Scientist: The target is UPF0235 protein ENN21_09055, from unclassified Spirochaetota.

Target sequence: MLPVYRCRPMNNMIMVDIIVSPKSSRQGVRLDDSGRIKVYLNSPPVDGKANEECLKLLSKTLGVAKTMISIERGASGRKKTLKIFGISREELAERIGKADLKK

Starting nanobody, numbered sequentially along its chain: QVQLQESGGGLVAAGGSLRLSCAASGNIFRIEYMGWYRQAPGKERELVASISLDGRTNYADSVKGRFTISRDNAKNTVYLAMASLKPEDTAVYYCAATQRFYVGADLSPEDQYDYWGQGTQVTVSS

The two are predicted to dock like this:
């Protein structure tokens, strides 16, 4: 039982860059050589649909509620900066590494 | 919104030592990575060393064994201990930082850093 009743949200946040690739034949999450997260989506490049699919996929991949992921910058572009709550850096790295399509 | 202030530069004889410091201030949420770059006249700015929040370090080959990067996370401050200095180390040294997390990144490309200091001159006389 953890007695946590006052928490500063900023201390639990992780900021990451992603690159979105819409209209992909296979949905998936990968890493590029620079450690940026690439997100392949089925949705067409209509901002609202691709963004919603992106958040759903990352929520599933990272094991956090979709409300814990928000787009800070780049909502209308391929390059996006996200804020992610509710996951440690180690767990985020582990889950993204597992999702990377090495097969 | 984050400001970086370098200090500790100066003139030193070859074989000598210097310690650079860089403190981050402003609207800081969390500094994931800090690093030092340098630029000599007529040359491109190059990575010297970088350090992650959890202490993972990366060094340019030209400074391995002579320079040590460290950080104080409570003070959002990064240090560069430079020993066995050579005239070739003469440059303006820039502090760099980012609040973005990169999985497995080697942070060599300077475009991965969001904030830069004004630079501090290091001059190594022969």
């Amino acid at each position: 039982m953890l007695p946590v009743y006052r928490c500063r949200p900023m201390n639990n946040m992780i900021m990451v860059d992603i690159i979105v690739s819409p209209k992909s034949s296979r949905q998936g999450v990968r890493l590029d050589d620079s450690g940026r997260i690439k997100v392949y989506l089925n949705s067409p490049p209509v901002d609202g649909k691709a963004n919603e699919e992106c958040l759903k996929l990352l929520s599933k991949t990272l094991g956090v509620a979709k409300t814990m992921i928000s787009i800070e910058r780049g909502a209308s572009g391929r390059k996006k900066t996200l804020k992610i709550f509710g996951i440690s850096r180690e767990e985020l790295a582990e889950r993204i590494g597992k999702a990377d399509l090495k097969k | 919104q984050v400001q970086l202030q370098e200090s500790g530069g100066g003139l030193v004889a070859a074989g000598g030592s210097l310690r650079l410091s860089c403190a981050a201030s402003g609207n800081i949420f969390r500094i994931e990575y800090m690093g030092w770059y340098r630029q000599a006249p007529g040359k491109e700015r190059e990575l010297v060393a970088s350090i992650s929040l959890d202490g993972r370090t990366n060094y340019a080959d030209s400074v391995k064994g002579r320079f040590t990067i460290s950080r104080d996370n409570a003070k959002n401050t990064v240090y560069l201990a430079m020993a066995s200095l050579k005239p070739e180390d003469t440059a303006v040294y820039y502090c760099a930082a980012t609040q973005r997390f990169y999985v497995g990144a080697d942070l060599s490309p300077e475009d991965q850093y969001d904030y830069w200091g004004q630079g501090t001159q290091v001059t190594v006389s022969s």

Colleague: All the structures and binding effects here come from computation rather than measurement.

Scientist: What happens when the nanobody gets L53D and R100M?

Colleague: Predicted binding is much weaker, and the mutant has no reliable docked position. In the starting design, R100 in CDR3 lies against target M15 and forms a salt bridge with target D17, while L53 in CDR2 only grazes target R89. Methionine cannot keep that bridge, a plausible cause, though the two changes are not separated.

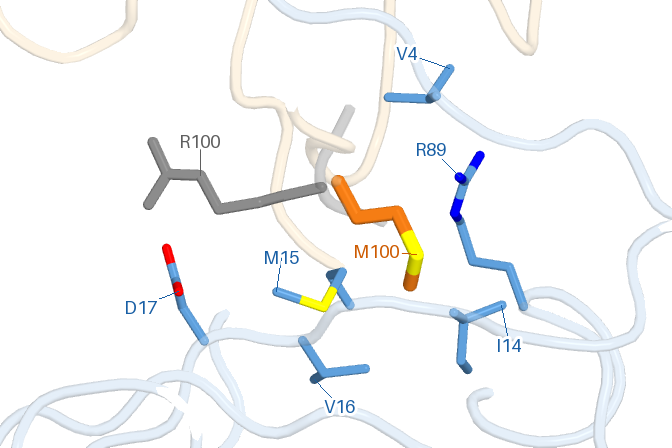
R100M near target M15 and D17, with the old side chain gray, the new one orange and target residues blue. Only one of the repeated predictions is pictured each time, with dashes for its possible hydrogen bonds; the discussion ignores those that don't recur across predictions.

Scientist: Back on the starting design, what about F101L with V103Q in CDR3?

Colleague: That is a far poorer predicted binder, again without a dependable placement. F101 normally nestles among target I14, V16, R89 and L92, and V103 meets target L31 and A93. Shrinking one side chain and making the other polar probably suits this largely hydrophobic surface badly.

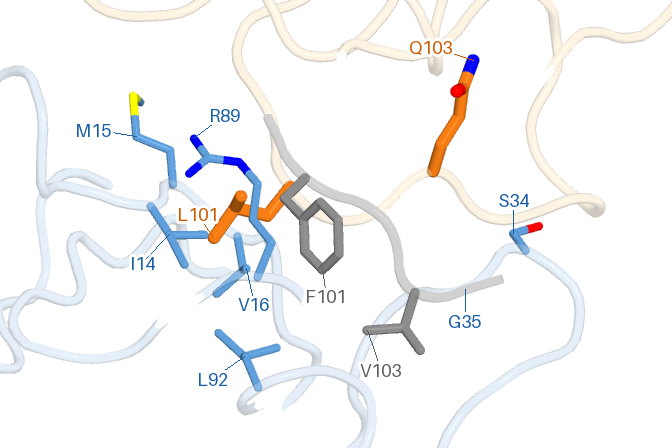
F101L and V103Q, overlaid on the earlier pose, near target I14, V16, G35 and L92.

Scientist: And F29H with V103I?

Colleague: Predicted binding is improved, so this becomes the current lead. Isoleucine keeps valine's contacts, including a backbone hydrogen bond to target G35, and also reaches target I37, L92 and I96. In CDR1, H29 stays against target M10 and M13, giving up N11 but hydrogen bonding to the M10 backbone. Fuller hydrophobic packing may help, but either change could be responsible.

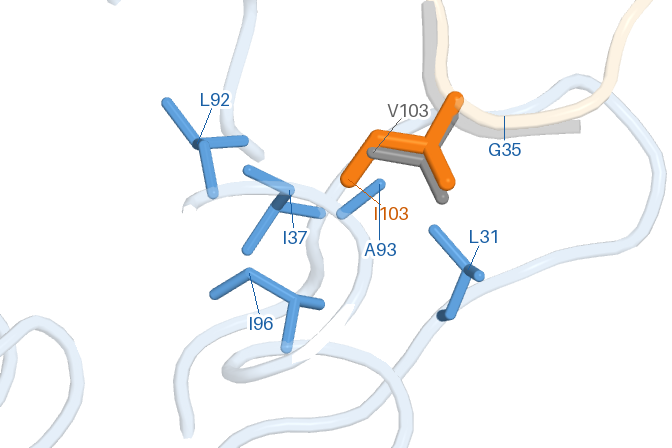
V103I among target L31, I37, L92, A93 and I96.

Scientist: Suppose that lead takes F101R and I103Q.

Colleague: Predicted binding drops sharply, and no convincing complex forms. Both nonpolar side chains around target L92 give way to charged or polar ones, which are costly to bury. Arginine would also sit near the positive target R89.

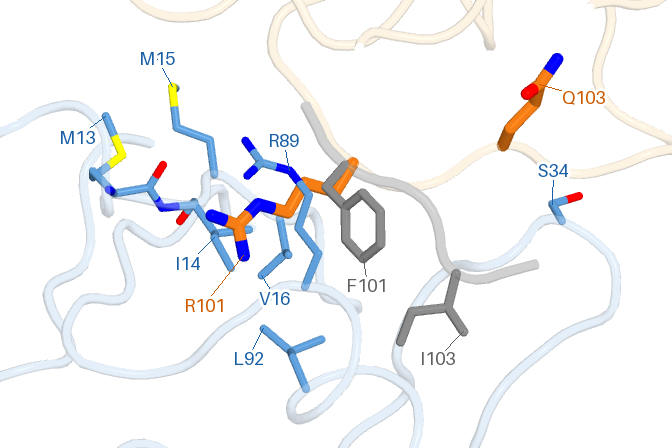
F101R and I103Q, overlaid on the earlier pose, near target I14, V16, R89 and L92.

Scientist: How does E32Q do alone?

Colleague: It makes a much poorer predicted binder, whose position on the target is uncertain. E32 in CDR1 forms a salt bridge with target R89. Glutamine is similar in size but neutral, so this lead seems to depend on that charge pairing.

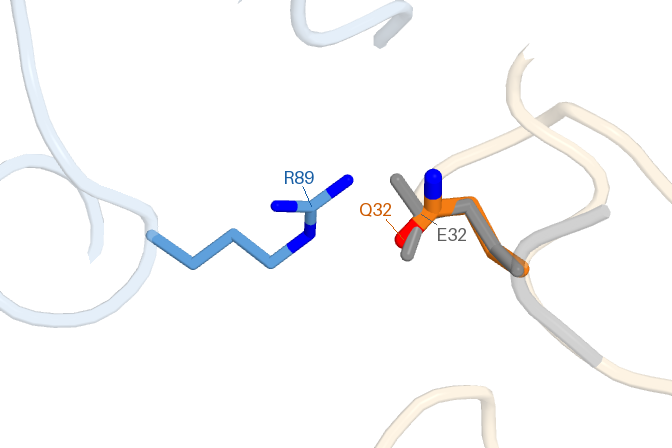
E32Q, overlaid on the earlier pose, beside target R89.

Scientist: What do L53G and D111N do?

Colleague: Predicted binding is essentially unchanged, and the lead stays. L53 only brushes target R89, and D111 in CDR3 only brushes target R36. Neither replacement holds a lasting contact, so there is apparently little to lose at these positions in this lead.

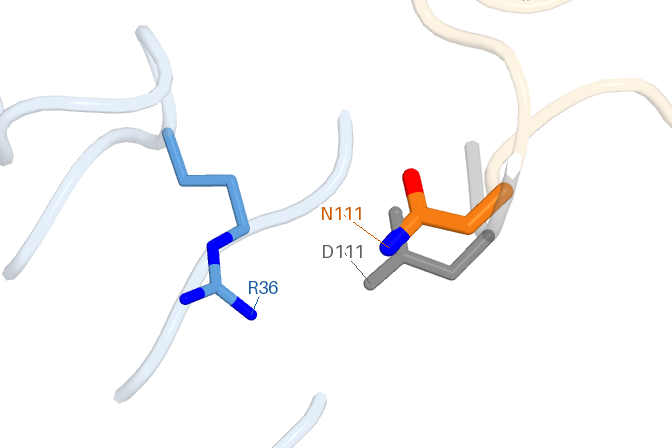
D111N near target R36.

Scientist: How about R30Q with L53V?

Colleague: There is no real shift in predicted binding, and neither change is kept. R30 in CDR1 hydrogen bonds to the backbone of target N11 but sits near the like charge of target R89. Glutamine gives up both the bond and the repulsion, while V53 settles against R89. Those effects may offset each other.

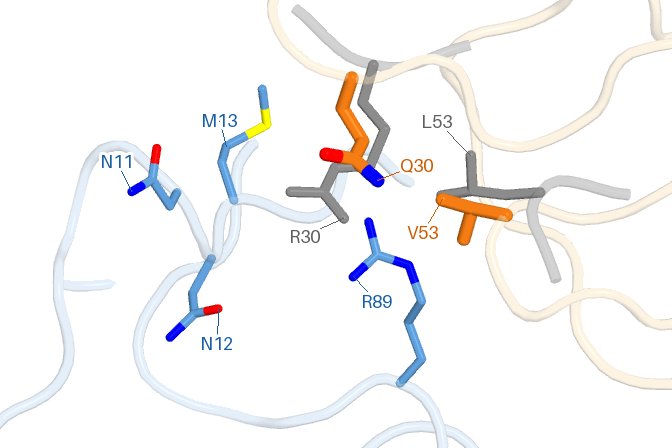
R30Q and L53V near target N11, M13 and R89.

Scientist: What if CDR3 carries R100W and Y102K?

Colleague: Predicted binding is greatly reduced, with no trustworthy docking. Both original residues engage target D17, R100 through a salt bridge and Y102 through a hydrogen bond. Tryptophan is bulky and uncharged, and lysine lacks the ring that lies against target G35. Disturbing both partners of D17 is a likely explanation.

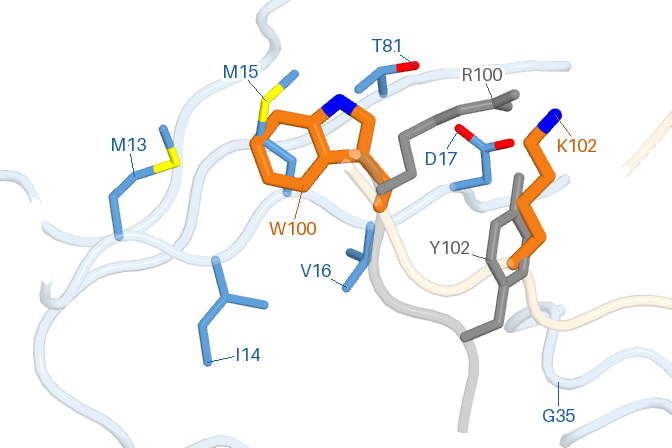
R100W and Y102K, overlaid on the earlier pose, near target D17, G35 and T81.

Scientist: And P109E, further along CDR3?

Colleague: This is a better predicted binder and takes over as the current lead. Proline makes no lasting contact, whereas glutamate forms a salt bridge with target R36. Elsewhere, binder D54 pairs with target R89, and binder R30 gains a hydrogen bond to the target M13 backbone. The gain belongs to this single change, probably through its complementary charge.

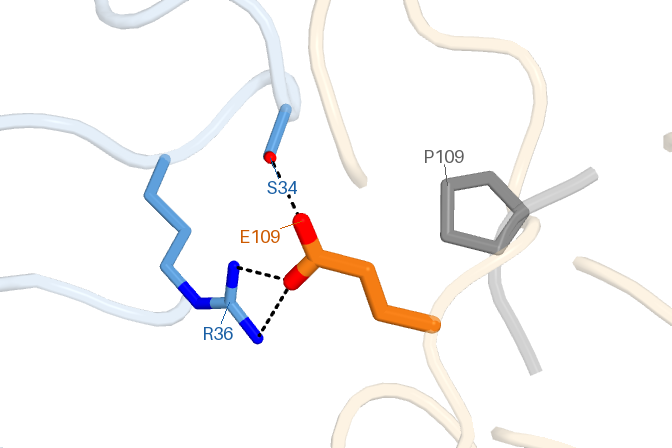
P109E near target S34 and R36.

Scientist: With E109 in place, what comes of Q99E and F101Y?

Colleague: Predicted binding is far weaker. In CDR3, E99 nearly loses glutamine's contact with target M15. Y101 keeps the backbone hydrogen bond to M15 and the contact with target R89, but leaves I14, V16 and L92. Binder H29 and R30 also release target M13. The interface loosens broadly, and I cannot assign that to either change.

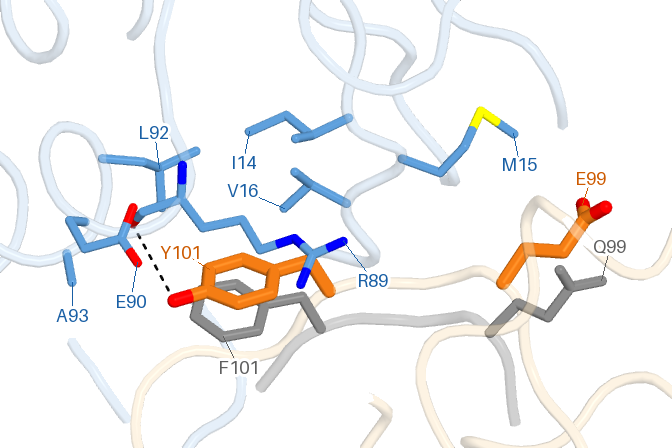
Q99E and F101Y near target I14, M15, V16, R89 and L92.

Scientist: What about H29F together with L107V?

Colleague: Predicted binding is stronger, and both changes enter the current lead. The restored phenylalanine rests against target N11 and M13, giving up histidine's hydrogen bond to the M13 backbone. Position 107 in CDR3 has no persistent target contact with either side chain. The nonpolar ring may suit the methionine, but an indirect effect of V107 is also possible.

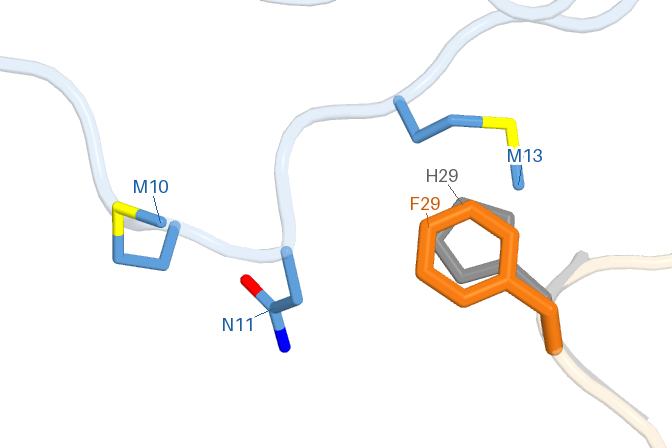
H29F beside target M10, N11 and M13.

Scientist: How does that lead respond to E32D and E109H?

Colleague: Its predicted binding is reduced. The shorter D32 still pairs with target R89, but H109 loses the salt bridge to target R36. The bridge from binder D54 to R89 disappears too. This fits a useful role for the acid at 109, although D32 may share the blame.

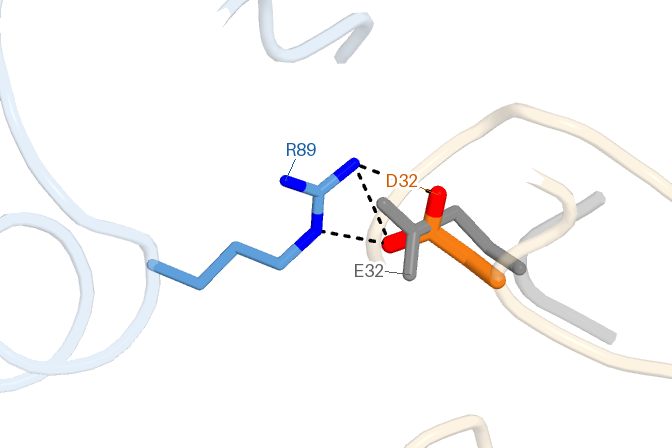
E32D beside target R89.

Scientist: And Y102S with D111G?

Colleague: The mutant is a much poorer predicted binder. Y102 hydrogen bonds to target D17 and lies along G35 and R36, while serine only skims S34 and G35. Glycine removes the salt bridge that D111 makes with target R36 in this lead. Binder I103 also loses its backbone bond to G35, suggesting a less securely seated loop.

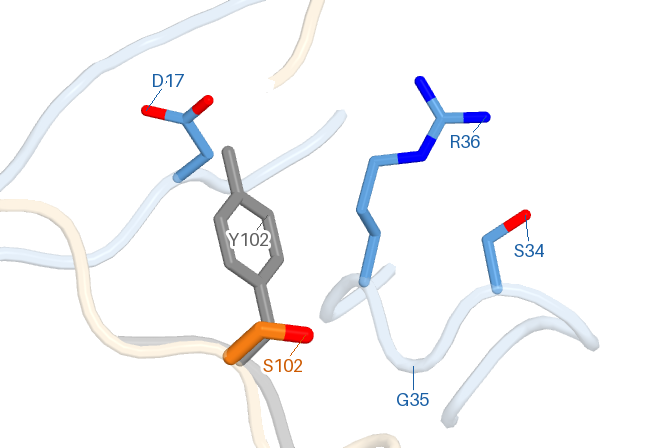
Y102S near target D17, S34, G35 and R36.

Scientist: What does F101Y do by itself?

Colleague: Predicted binding stays about level, so the lead keeps F101. Tyrosine preserves the contacts with target I14, V16, R89 and L92, along with the backbone bond to M15. The site evidently can accommodate the hydroxyl, so the earlier loss probably involves Q99E or the different background.

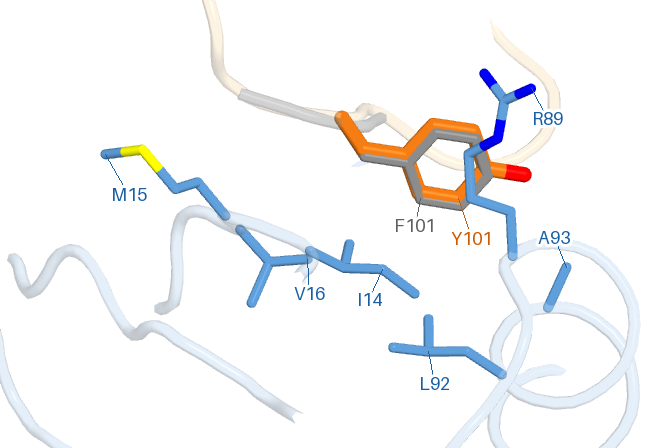
F101Y among target I14, V16, R89 and L92.

Scientist: And Y102R by itself?

Colleague: Predicted binding is weaker. Arginine hydrogen bonds to the backbone of target S34, but abandons D17 and brings positive charge close to target R36. Binder I103 again loses its bond to target G35. Tyrosine seems better suited because it reaches the acid without repelling the neighboring arginine.

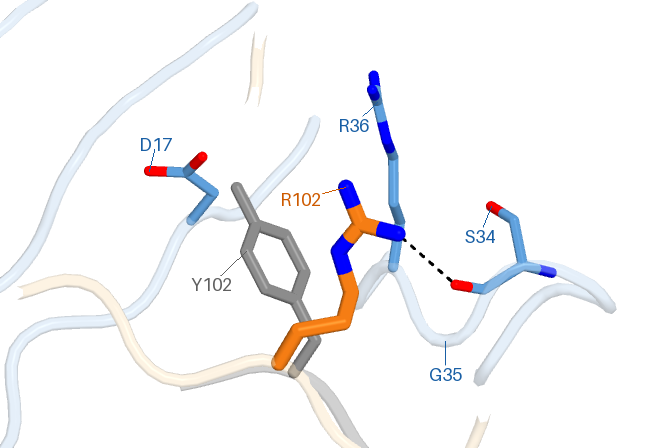
Y102R near target D17, S34, G35 and R36.

Scientist: What happens with E32Q and Q99E combined?

Colleague: Predicted binding hardly moves, and the lead is retained. Q32 replaces the salt bridge to target R89 with a hydrogen bond, and position 99 only grazes target M15 either way. Each change appeared earlier in a large loss, so context matters. Salt bridges acquired since the lone E32Q mutant may cushion that change, but the contacts do not settle it.

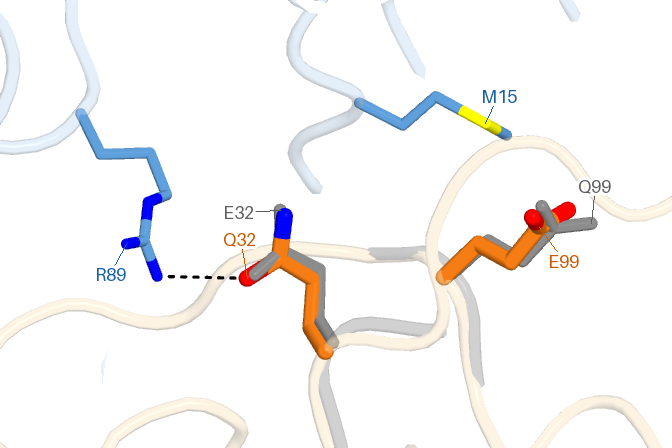
E32Q and Q99E near target R89 and M15.

Scientist: How about F29Y with I103V?

Colleague: Predicted binding is roughly unchanged, so neither is carried forward. Y29 keeps target M13 but loses N11. V103 retains target L31, A93 and the backbone bond to G35, while withdrawing from I37, L92 and I96. Isoleucine's extra reach therefore looks dispensable here, unless tyrosine compensates.

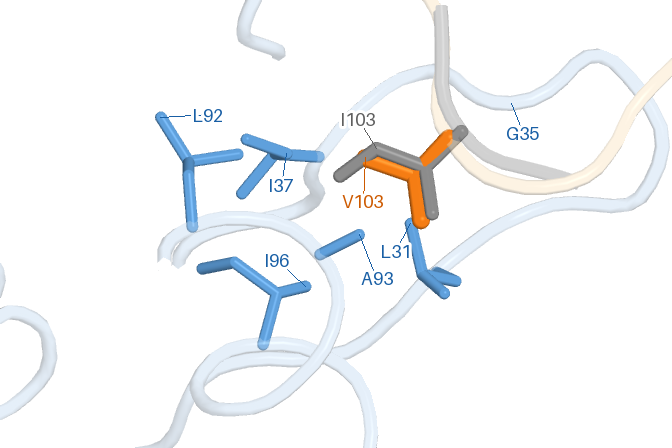
I103V among target L31, I37, L92, A93 and I96.

Scientist: And Q99G with Y102N?

Colleague: Predicted binding is much reduced. Position 99 remains marginal at target M15. Asparagine bonds to the target S34 backbone but gives up tyrosine's contacts with D17, G35 and R36, and binder I103 again loses its bond to G35. That resembles the other replacements of Y102, though glycine might also loosen the loop.

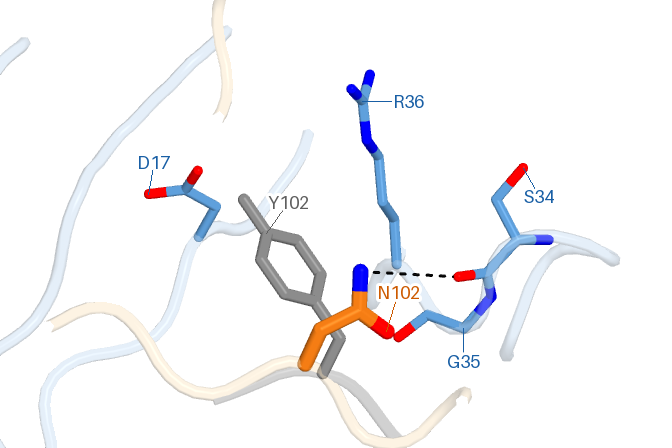
Y102N near target D17, S34, G35 and R36.

Scientist: Which design comes out best overall?

Colleague: The lead from the H29F and L107V mutant. It differs from the start by V103I, L107V and P109E, and is a far better predicted binder with a confidently modelled interface.

Final sequence: QVQLQESGGGLVAAGGSLRLSCAASGNIFRIEYMGWYRQAPGKERELVASISLDGRTNYADSVKGRFTISRDNAKNTVYLAMASLKPEDTAVYYCAATQRFYIGADVSEEDQYDYWGQGTQVTVSS

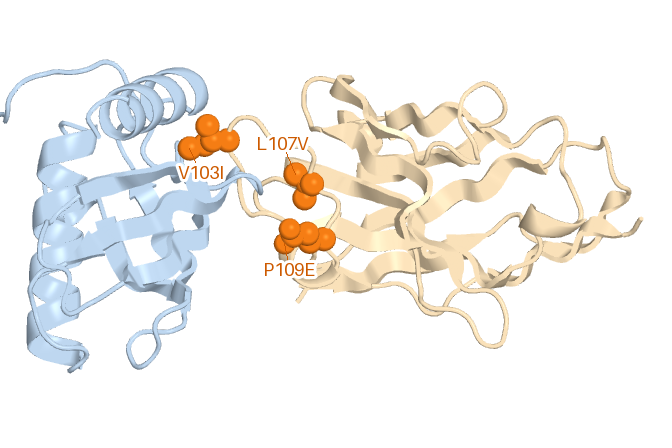
The final complex, with the target pale blue, the binder pale orange and side chains that differ from the start as orange spheres.

Scientist: So what does this target want from a binder?

Colleague: The predictions favor a CDR3 that makes backbone hydrogen bonds to target M15 and G35 and covers the adjacent hydrophobic surface. That means an aromatic ring at binder 101, phenylalanine or tyrosine, and a branched nonpolar residue at 103, isoleucine or valine. They also favor R100 and Y102 engaging target D17, with the tyrosine especially well supported, since every mutant replacing it has weaker predicted binding.

Around that core, they favor acids facing the target's arginines: binder E109 and D111 at R36, and E32 and D54 at R89. E109 has the clearest support, while the need for charge at 32 depends on context. A ring at binder 29 suits target M13, and positions 30 and 53 appear more forgiving. Avoid glutamine at 103 combined with loss of the ring at 101, small or positive residues at 102, and changes that strip target D17 or R36 of their partners.